# Fitting a nanobody to a fungal gluconokinase

An aspartate on a helix of gluconokinase from Cordycipitaceae meets two loops of our starting nanobody at once, CDR2 and CDR3. Around it, the target offers serines, positively charged side chains and a patch of methionine and isoleucine.

Target sequence: MTASSAALHPAVLVVCGPAASGKSSIAQALADEFGFQYIEGDSHHPQSSIDKMSAGIPLSDDDRWDWLVGLRKLAKKDLLAGHRGVVVSCSALKHAYRDVIRVLTDEQPGVLLRFVYLKVSPEVLLARIQSRSGHFMKDSMLKSQLDSLEEPLTGETDVITVDADVGLSDVTNNVIASVRASTTTR

Starting binder: QVQLVESGGGLVQPGGSLRLSCAASGSTFRYNITGWYRQAPGKQRELVAHIIRDGVALYADSVKGRFTISRDNAKNTVYLQMNSLKPEDTAVYYCNEGDGDLEEVWVLGLGGDGSWGQGTQVTVSS

Structure prediction before any mutation:
């Protein structure tokens, strides 16, 4: 009997990973599967960060703190409104970024928080980037993206790492299965 | 699997206006980012504007204040309202959707990995 998924306590799932990992597609699929609210992280950047990105300027750590706090507060607001869960799409590439979101569990002790990390090997990541149409990607920007990634450590027990080198449909199914297994054992 | 159909291009005098449409047929828009690119003769394709799922819009500096992107989810359509058109706006305009985030598209210069339309010609000529 799968009554445990219907009896899930309030949950927040943060779908994260590097560029070209499929974060938004996977996050939407999770929200649909579990009947959770979906928060698109990109919708909530302050205007100054929108202006920087539209001018082609990378965001710094300082540009991200208020954004991350904002996402945490929006997730909390949805839970307090009575929703059973929230999925957030957010790259959360650094351990400190994930820690900002983790404050949620101090503020709402009954909430289950999980990071769904979409792991893509460097080879597959490069192949995906090279297959895209549109603009040329600068070699220095790819290296900078990879250098800034702080993959979750094994000590981060609230992280579900899912192989994302496979096709999107397989990743989606594997993420759903892994989330179900994690949330039923709270 | 989403087919994108652009329309609304044409010939217009400087200072005029056009409204481009990008309709998703066969299904709804499923990707985070939908937007417009353009390619002038002899130039590389360039990003014009994007709208993300929740309605947040971003614009290239060359079109800010003149162009407005909007989304009508009920019609599965994204629009580009182009006002105060200039000869340098002459191009084929392409609609695109893809799974990506703002930093991938605007900072890293990646195009969307999903669907592209066939393009619609906009010509601004005195």
């Amino acid at each position: 009997m799968t009554a445990s998924s219907a009896a899930l306590h309030p949950a927040v799932l943060v779908v994260c990973g590097p560029a070209a990992s499929g974060k938004s597609s996977i996050a939407q699929a999770l929200a649909d599967e579990f009947g959770f609210q979906y928060i698109e992280g990109d919708s909530h950047h302050p205007q100054s960060s929108i202006d920087k990105m539209s001018a082609g300027i990378p965001l710094s750590d300082d540009d991200r703190w208020d954004w991350l706090v904002g996402l945490r507060k929006l997730a909390k607001k949805d839970l307090l409104a009575g929703h059973r869960g929230v999925v957030v799409s957010c790259s959360a590439l650094k351990h400190a970024y994930r820690d900002v979101i983790r404050v949620l569990t101090d503020e709402q002790p009954g909430v289950l928080l999980r990071f769904v990390y979409l792991k893509v090997s460097p080879e597959v990541l490069l192949a995906r980037i090279q297959s895209r149409s549109g603009h040329f990607m600068k070699d220095s920007m790819l290296k900078s993206q990879l250098d800034s990634l702080e993959e979750p450590l094994t000590g981060e027990t609230d992280v579900i790492t899912v192989d994302a080198d496979v096709g999107l449909s397989d990743v989606t199914n594997n993420v759903i299965a892994s989330v179900r297994a994690s949330t039923t054992t709270r | 699997q989403v087919q994108l159909v652009e329309s609304g291009g044409g010939l217009v005098q400087p200072g005029g206006s056009l409204r481009l449409s990008c309709a998703a047929s066969g299904s709804t828009f499923r990707y985070n980012i939908t937007g417009w690119y353009r390619q002038a003769p002899g130039k590389q394709r360039e990003l014009v504007a994007h709208i993300i799922r929740d309605g947040v819009a971003l614009y290239a500096d060359s079109v800010k204040g003149r162009f407005t992107i909007s989304r009508d989810n009920a019609k599965n359509t994204v629009y580009l309202q182009m006002n105060s058109l200039k000869p340098e706006d002459t191009a084929v305009y392409y609609c695109n959707e893809g799974d990506g985030d703002l930093e991938e598209v605007w900072v890293l210069g990646l195009g969307g990995d999903g669907s592209w339309g066939q393009g619609t010609q906009v010509t601004v000529s005195s």

All structures here are computed, and every effect on binding is predicted rather than measured. Numbering runs sequentially along each chain, with no antibody scheme, making that aspartate the target's D42. Mutations are always in the binder.

## D99N

Q: Which is predicted to bind more tightly, the D99N design or the starting one?

A: The starting design, by far. Binder D99 rests against target G22 and S25, hydrogen bonding to both the backbone and side chain of S25. Asparagine keeps only the side-chain bond. The two are similar in size, so the negative charge probably matters, as it suits a loop's backbone NH groups.

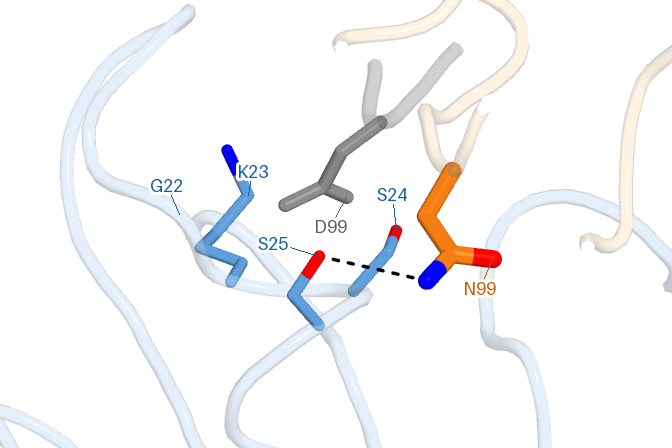
D99N beside target G22, K23, S24 and S25, with the old side chain gray, the new one orange and target residues blue. Dashes in these pictures mark polar contacts in a single prediction; some don't hold up in repeat predictions, and the text doesn't count them.

## I52T

Q: Does I52T favor or disfavor predicted binding?

A: It favors binding. Isoleucine simply leans on target D42 and S43. Threonine stays against D42 and hydrogen bonds to S43, while the backbone of binder R53 gains a bond to target E40. A small hydroxyl-bearing side chain seems to suit this polar spot, and I52T carries forward.

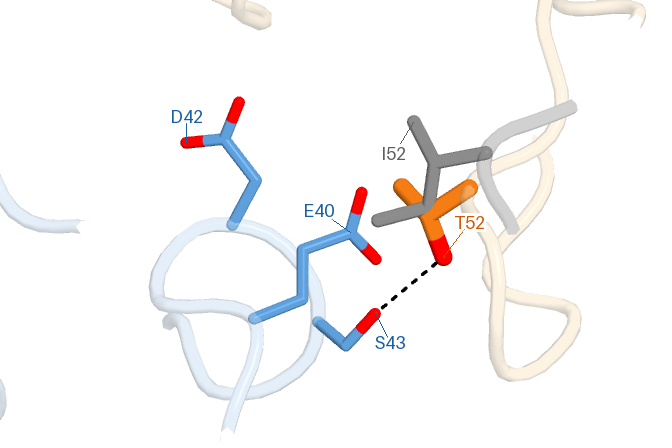
I52T beside target E40, D42 and S43.

## L58Y and Y59S

Q: If the binder carried L58Y and Y59S, would its predicted binding get stronger?

A: No, it would weaken. Binder L58 touches target I50 and S54. Tyrosine keeps I50 and bonds to the target's D42 backbone, but leaves S54, and binder R53 and D54 lose hydrogen bonds. The ring may crowd CDR2, though Y59S, which removes a faint contact with target S54, could contribute.

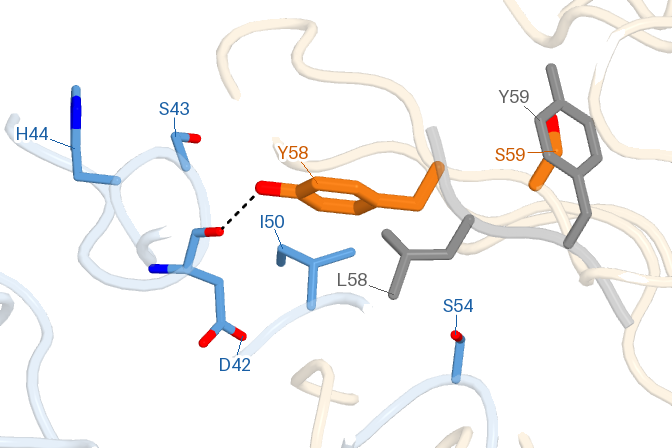
L58Y and Y59S near target D42, I50 and S54.

## D54L and D101E

Q: Which should bind more tightly, the design with D54L and D101E or the best design so far?

A: Neither; the predictions look equivalent. Binder E101 keeps the salt bridge to target K23 and reaches far enough to bond with S24. Binder L54 still touches target S43 but loses its backbone hydrogen bond, and binder E104 loses its own bridge to K23. Gains and losses may cancel, and neither mutation is kept.

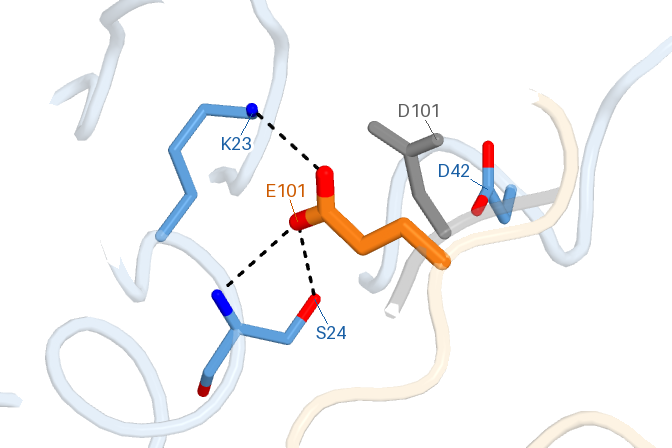
D101E beside target K23, S24 and D42.

## R53D and V56I

Q: Do R53D and V56I help or hurt modelled binding?

A: They hurt it badly. Binder R53 lies against target Y38 and hydrogen bonds to Q28 and, through its backbone, E40. Aspartate makes no lasting contact, perhaps because it is short and repelled by E40. Binder V56 touches target S43 and I50, whereas isoleucine only grazes S43, so either mutation could be costly.

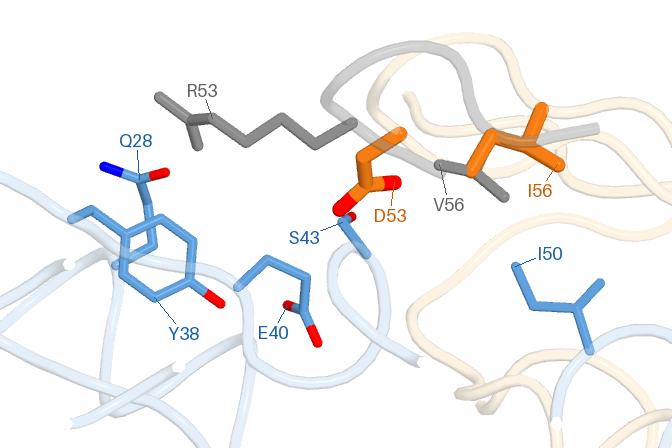
R53D and V56I with target Q28, Y38, E40, S43 and I50.

## D99F and G109K

Q: With D99F and G109K, would binding be expected to strengthen?

A: No, it would be expected to weaken sharply. In the best design so far, binder D99 hydrogen bonds to the target backbone from G22 through S25. Phenylalanine touches S24 and S25 but makes none of those bonds, and the binder shifts position. G109K trades a glancing contact with target S133 for nothing stable. The missing carboxylate is the likelier cause, given the D99N result.

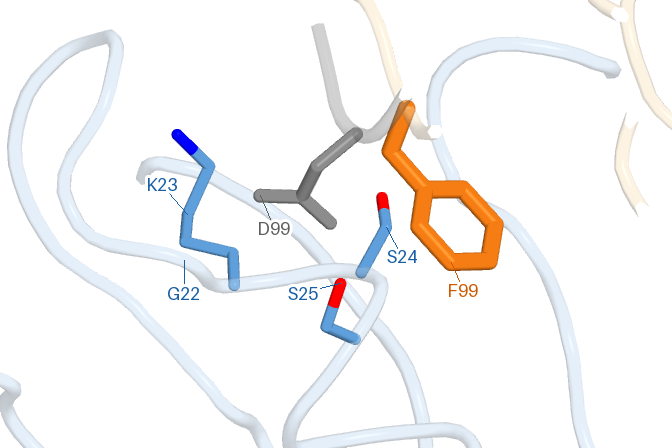
D99F beside target G22, K23, S24 and S25.

## R53Y

Q: Between the R53Y design and the best design so far, which has the tighter predicted binding?

A: The best design so far. Tyrosine preserves the backbone bond to target E40 but loses arginine's contacts with Q28 and Y38. Arginine's long reach and hydrogen-bonding tip appear hard to replace with a rigid ring.

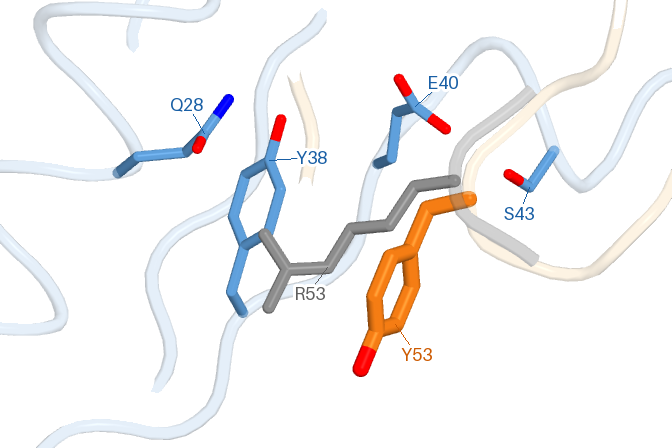
R53Y with target Q28, Y38, E40 and S43.

## G98A and L108Y

Q: Do G98A and L108Y favor or disfavor computed binding?

A: They favor it. Binder L108 touches only target M141. Tyrosine keeps that contact, hydrogen bonds to target S144 and pairs backbones with K138, plausibly because a ring tipped with a hydroxyl suits this partly greasy, partly polar surface. Binder N32 also gains a bond to target E40. Position 98 has no consistent target contact either way, but could influence the loop's shape. Both mutations carry forward.

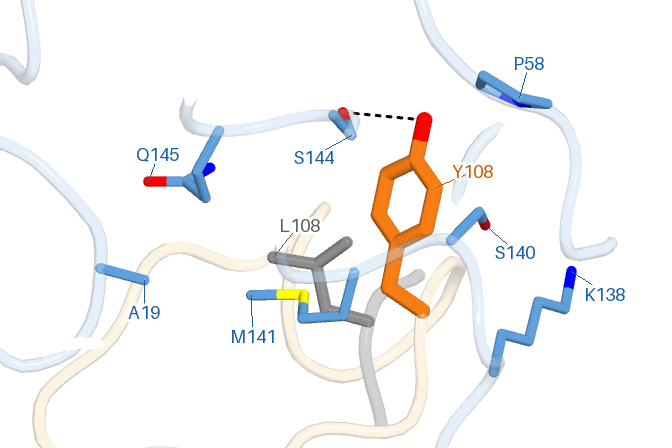
L108Y among target P58, K138, M141 and S144.

## D101F

Q: If the binder carried D101F, would its modelled binding get stronger?

A: No, it would get much weaker. Binder D101 forms a salt bridge with target K23, despite sitting near the like-charged D42. With phenylalanine, the binder settles differently: the ring lies against target R128, G167, L168 and V171, and binder N32 loses its hold on target S24 and E40. A bulky hydrophobe apparently fits the original charged site poorly.

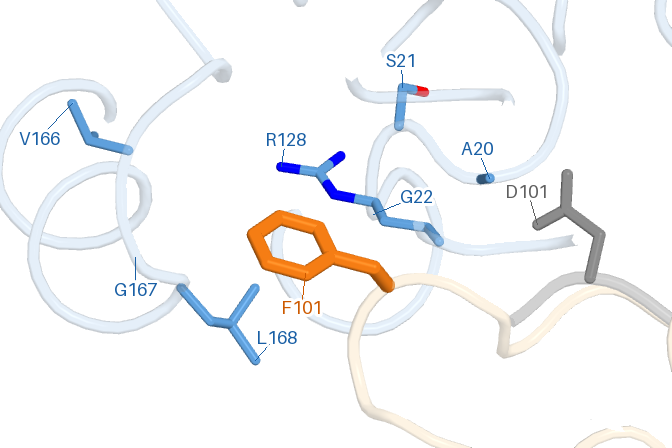
D101F near target G22, R128, G167 and L168, with the old binder laid onto the new pose.

## V105R and W106F

Q: Which is predicted to hold the target more tightly, the design with V105R and W106F or the best design so far?

A: The best design so far. Binder W106 covers target M53 and S54, which the smaller phenylalanine only brushes. Binder V105 skims target H135, and arginine finds no regular partner. Reduced packing at 106 is a plausible cause, although the mutations are not tested separately.

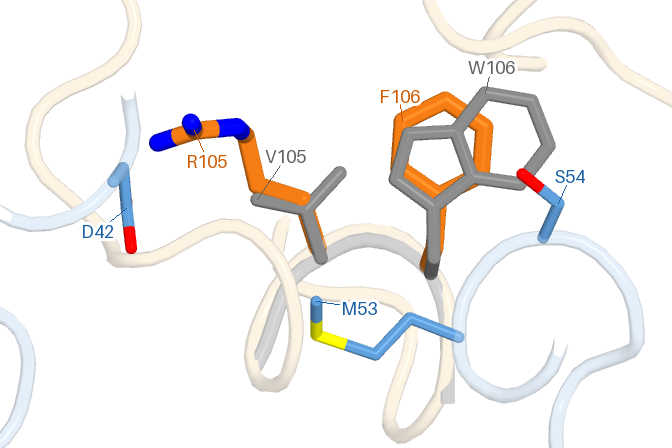
W106F and V105R with target D42, M53 and S54.

## L58I and V105I

Q: Do L58I and V105I work for or against predicted binding?

A: They work for it. Binder I58 keeps leucine's contacts with target I50 and S54 and adds M53, suggesting that its branching fits this patch more closely. Position 105 remains only marginally in contact with target H135. Elsewhere, binder Y31 meets target L168 and binder I33 meets target D42. The credit belongs to the pair, and both carry forward.

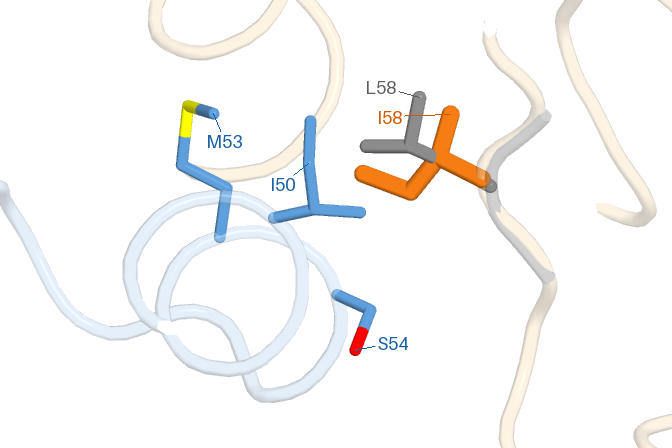
L58I beside target I50, M53 and S54.

## V107N and Y108L

Q: Would V107N and Y108L make computed binding stronger?

A: No, far weaker. Binder V107 nestles against target M53, G56, I57 and P58, with a backbone bond to K138. Polar asparagine gives up nearly all of this largely nonpolar contact. Leucine at 108 touches target M137 and Q145, replacing tyrosine's broader packing and its bonds to K138 and S144. Both losses probably loosen this stretch of CDR3.

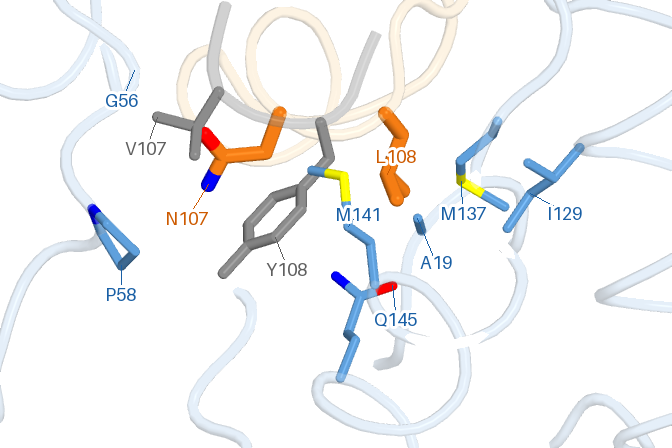
Y108L and V107N with target G56, P58, M137, M141 and Q145.

## Y108L and G111D

Q: Set Y108L with G111D against the best design so far: which is expected to bind more tightly?

A: The best design so far. Leucine touches target M141 and Q145 but again lacks the bonds to K138 and S144. Binder G111 pairs backbones with target R132, a bond lost with aspartate, perhaps because it needs glycine's flexibility. The drop is smaller than when Y108L comes with V107N, hinting that V107N has a cost of its own.

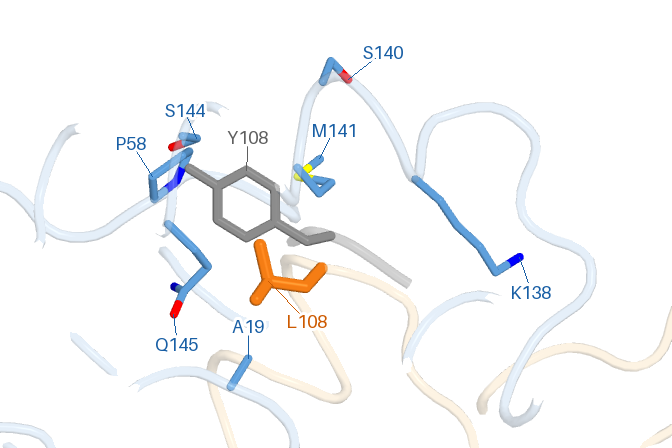
Y108L among target K138, M141, S144 and Q145.

## L102K

Q: Does L102K favor or disfavor modelled binding?

A: It strongly disfavors it. Lysine retains leucine's contacts with target D42 and M53 and even adds a salt bridge to D42, so the local contacts don't explain the result. Burying a charge may cost more than the bridge returns. CDR1 also slips, with binder Y31, N32 and I33 all losing contacts.

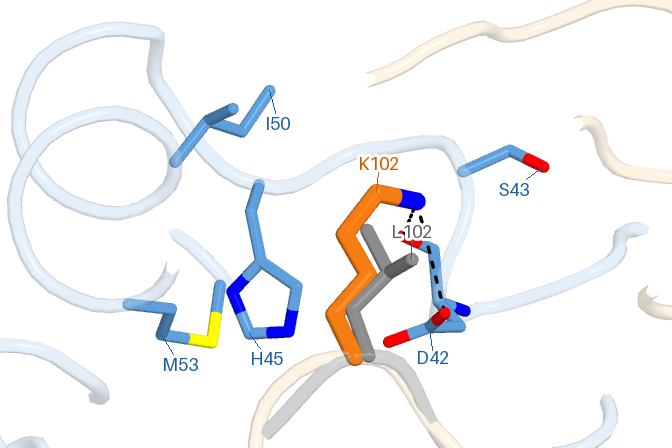
L102K near target D42, S43, H45, I50 and M53.

## I33F

Q: If the binder carried I33F, would its predicted binding strengthen?

A: No, it would weaken instead. Both side chains touch target D42, but with phenylalanine, binder Y31 leaves target S25 and L168, and binder N32 leaves target S24. The larger ring may push CDR1 out of place, outweighing new polar contacts elsewhere.

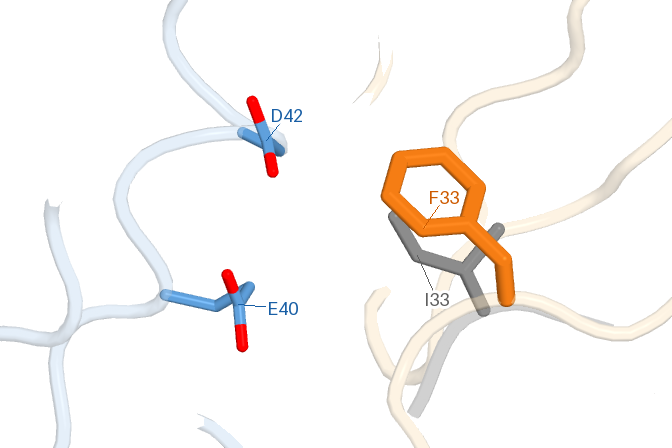
I33F beside target E40 and D42.

## What this target wants

The best design overall carries I52T, L58I, G98A, V105I and L108Y. It is predicted to bind far better than the start, and its interface is modelled with confidence.

Final binder: QVQLVESGGGLVQPGGSLRLSCAASGSTFRYNITGWYRQAPGKQRELVAHITRDGVAIYADSVKGRFTISRDNAKNTVYLQMNSLKPEDTAVYYCNEADGDLEEIWVYGLGGDGSWGQGTQVTVSS

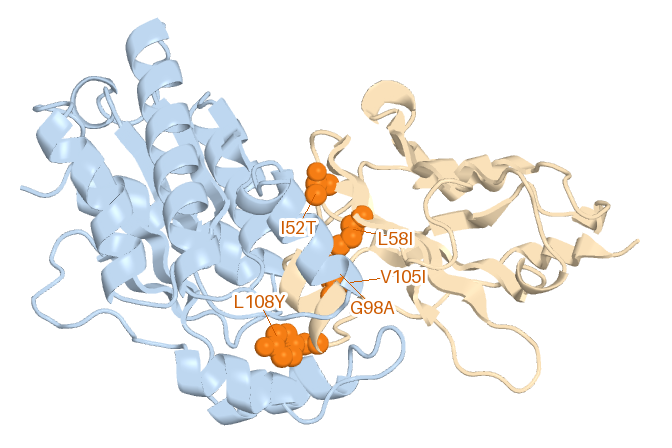
The final complex, with the target pale blue, the binder pale orange and side chains that differ from the start as orange spheres.

The predictions favor a CDR3 with an acidic stretch followed by a hydrophobic one. Binder D99 offers a carboxylate to the backbone around target G22, while position 101 appears to accept either acid. Binder L102, W106 and V107 gather around target M53, and Y108 combines packing with a hydrogen bond to target S144, though the evidence at 106 to 108 comes from paired mutations.

In CDR2, they favor a small hydroxyl at 52 for target S43, arginine at 53 for target Q28 and Y38, and probably a compact branched hydrophobe at 58 for target I50 and M53.

They argue against removing the charge at binder position 99, adding one at 102, or placing aromatic rings at 33, 53, 101 and probably 58. A smaller ring at 106 or a polar residue at 107 also looks risky. Even a new salt bridge can accompany weaker predicted binding, so check what the neighboring loops give up.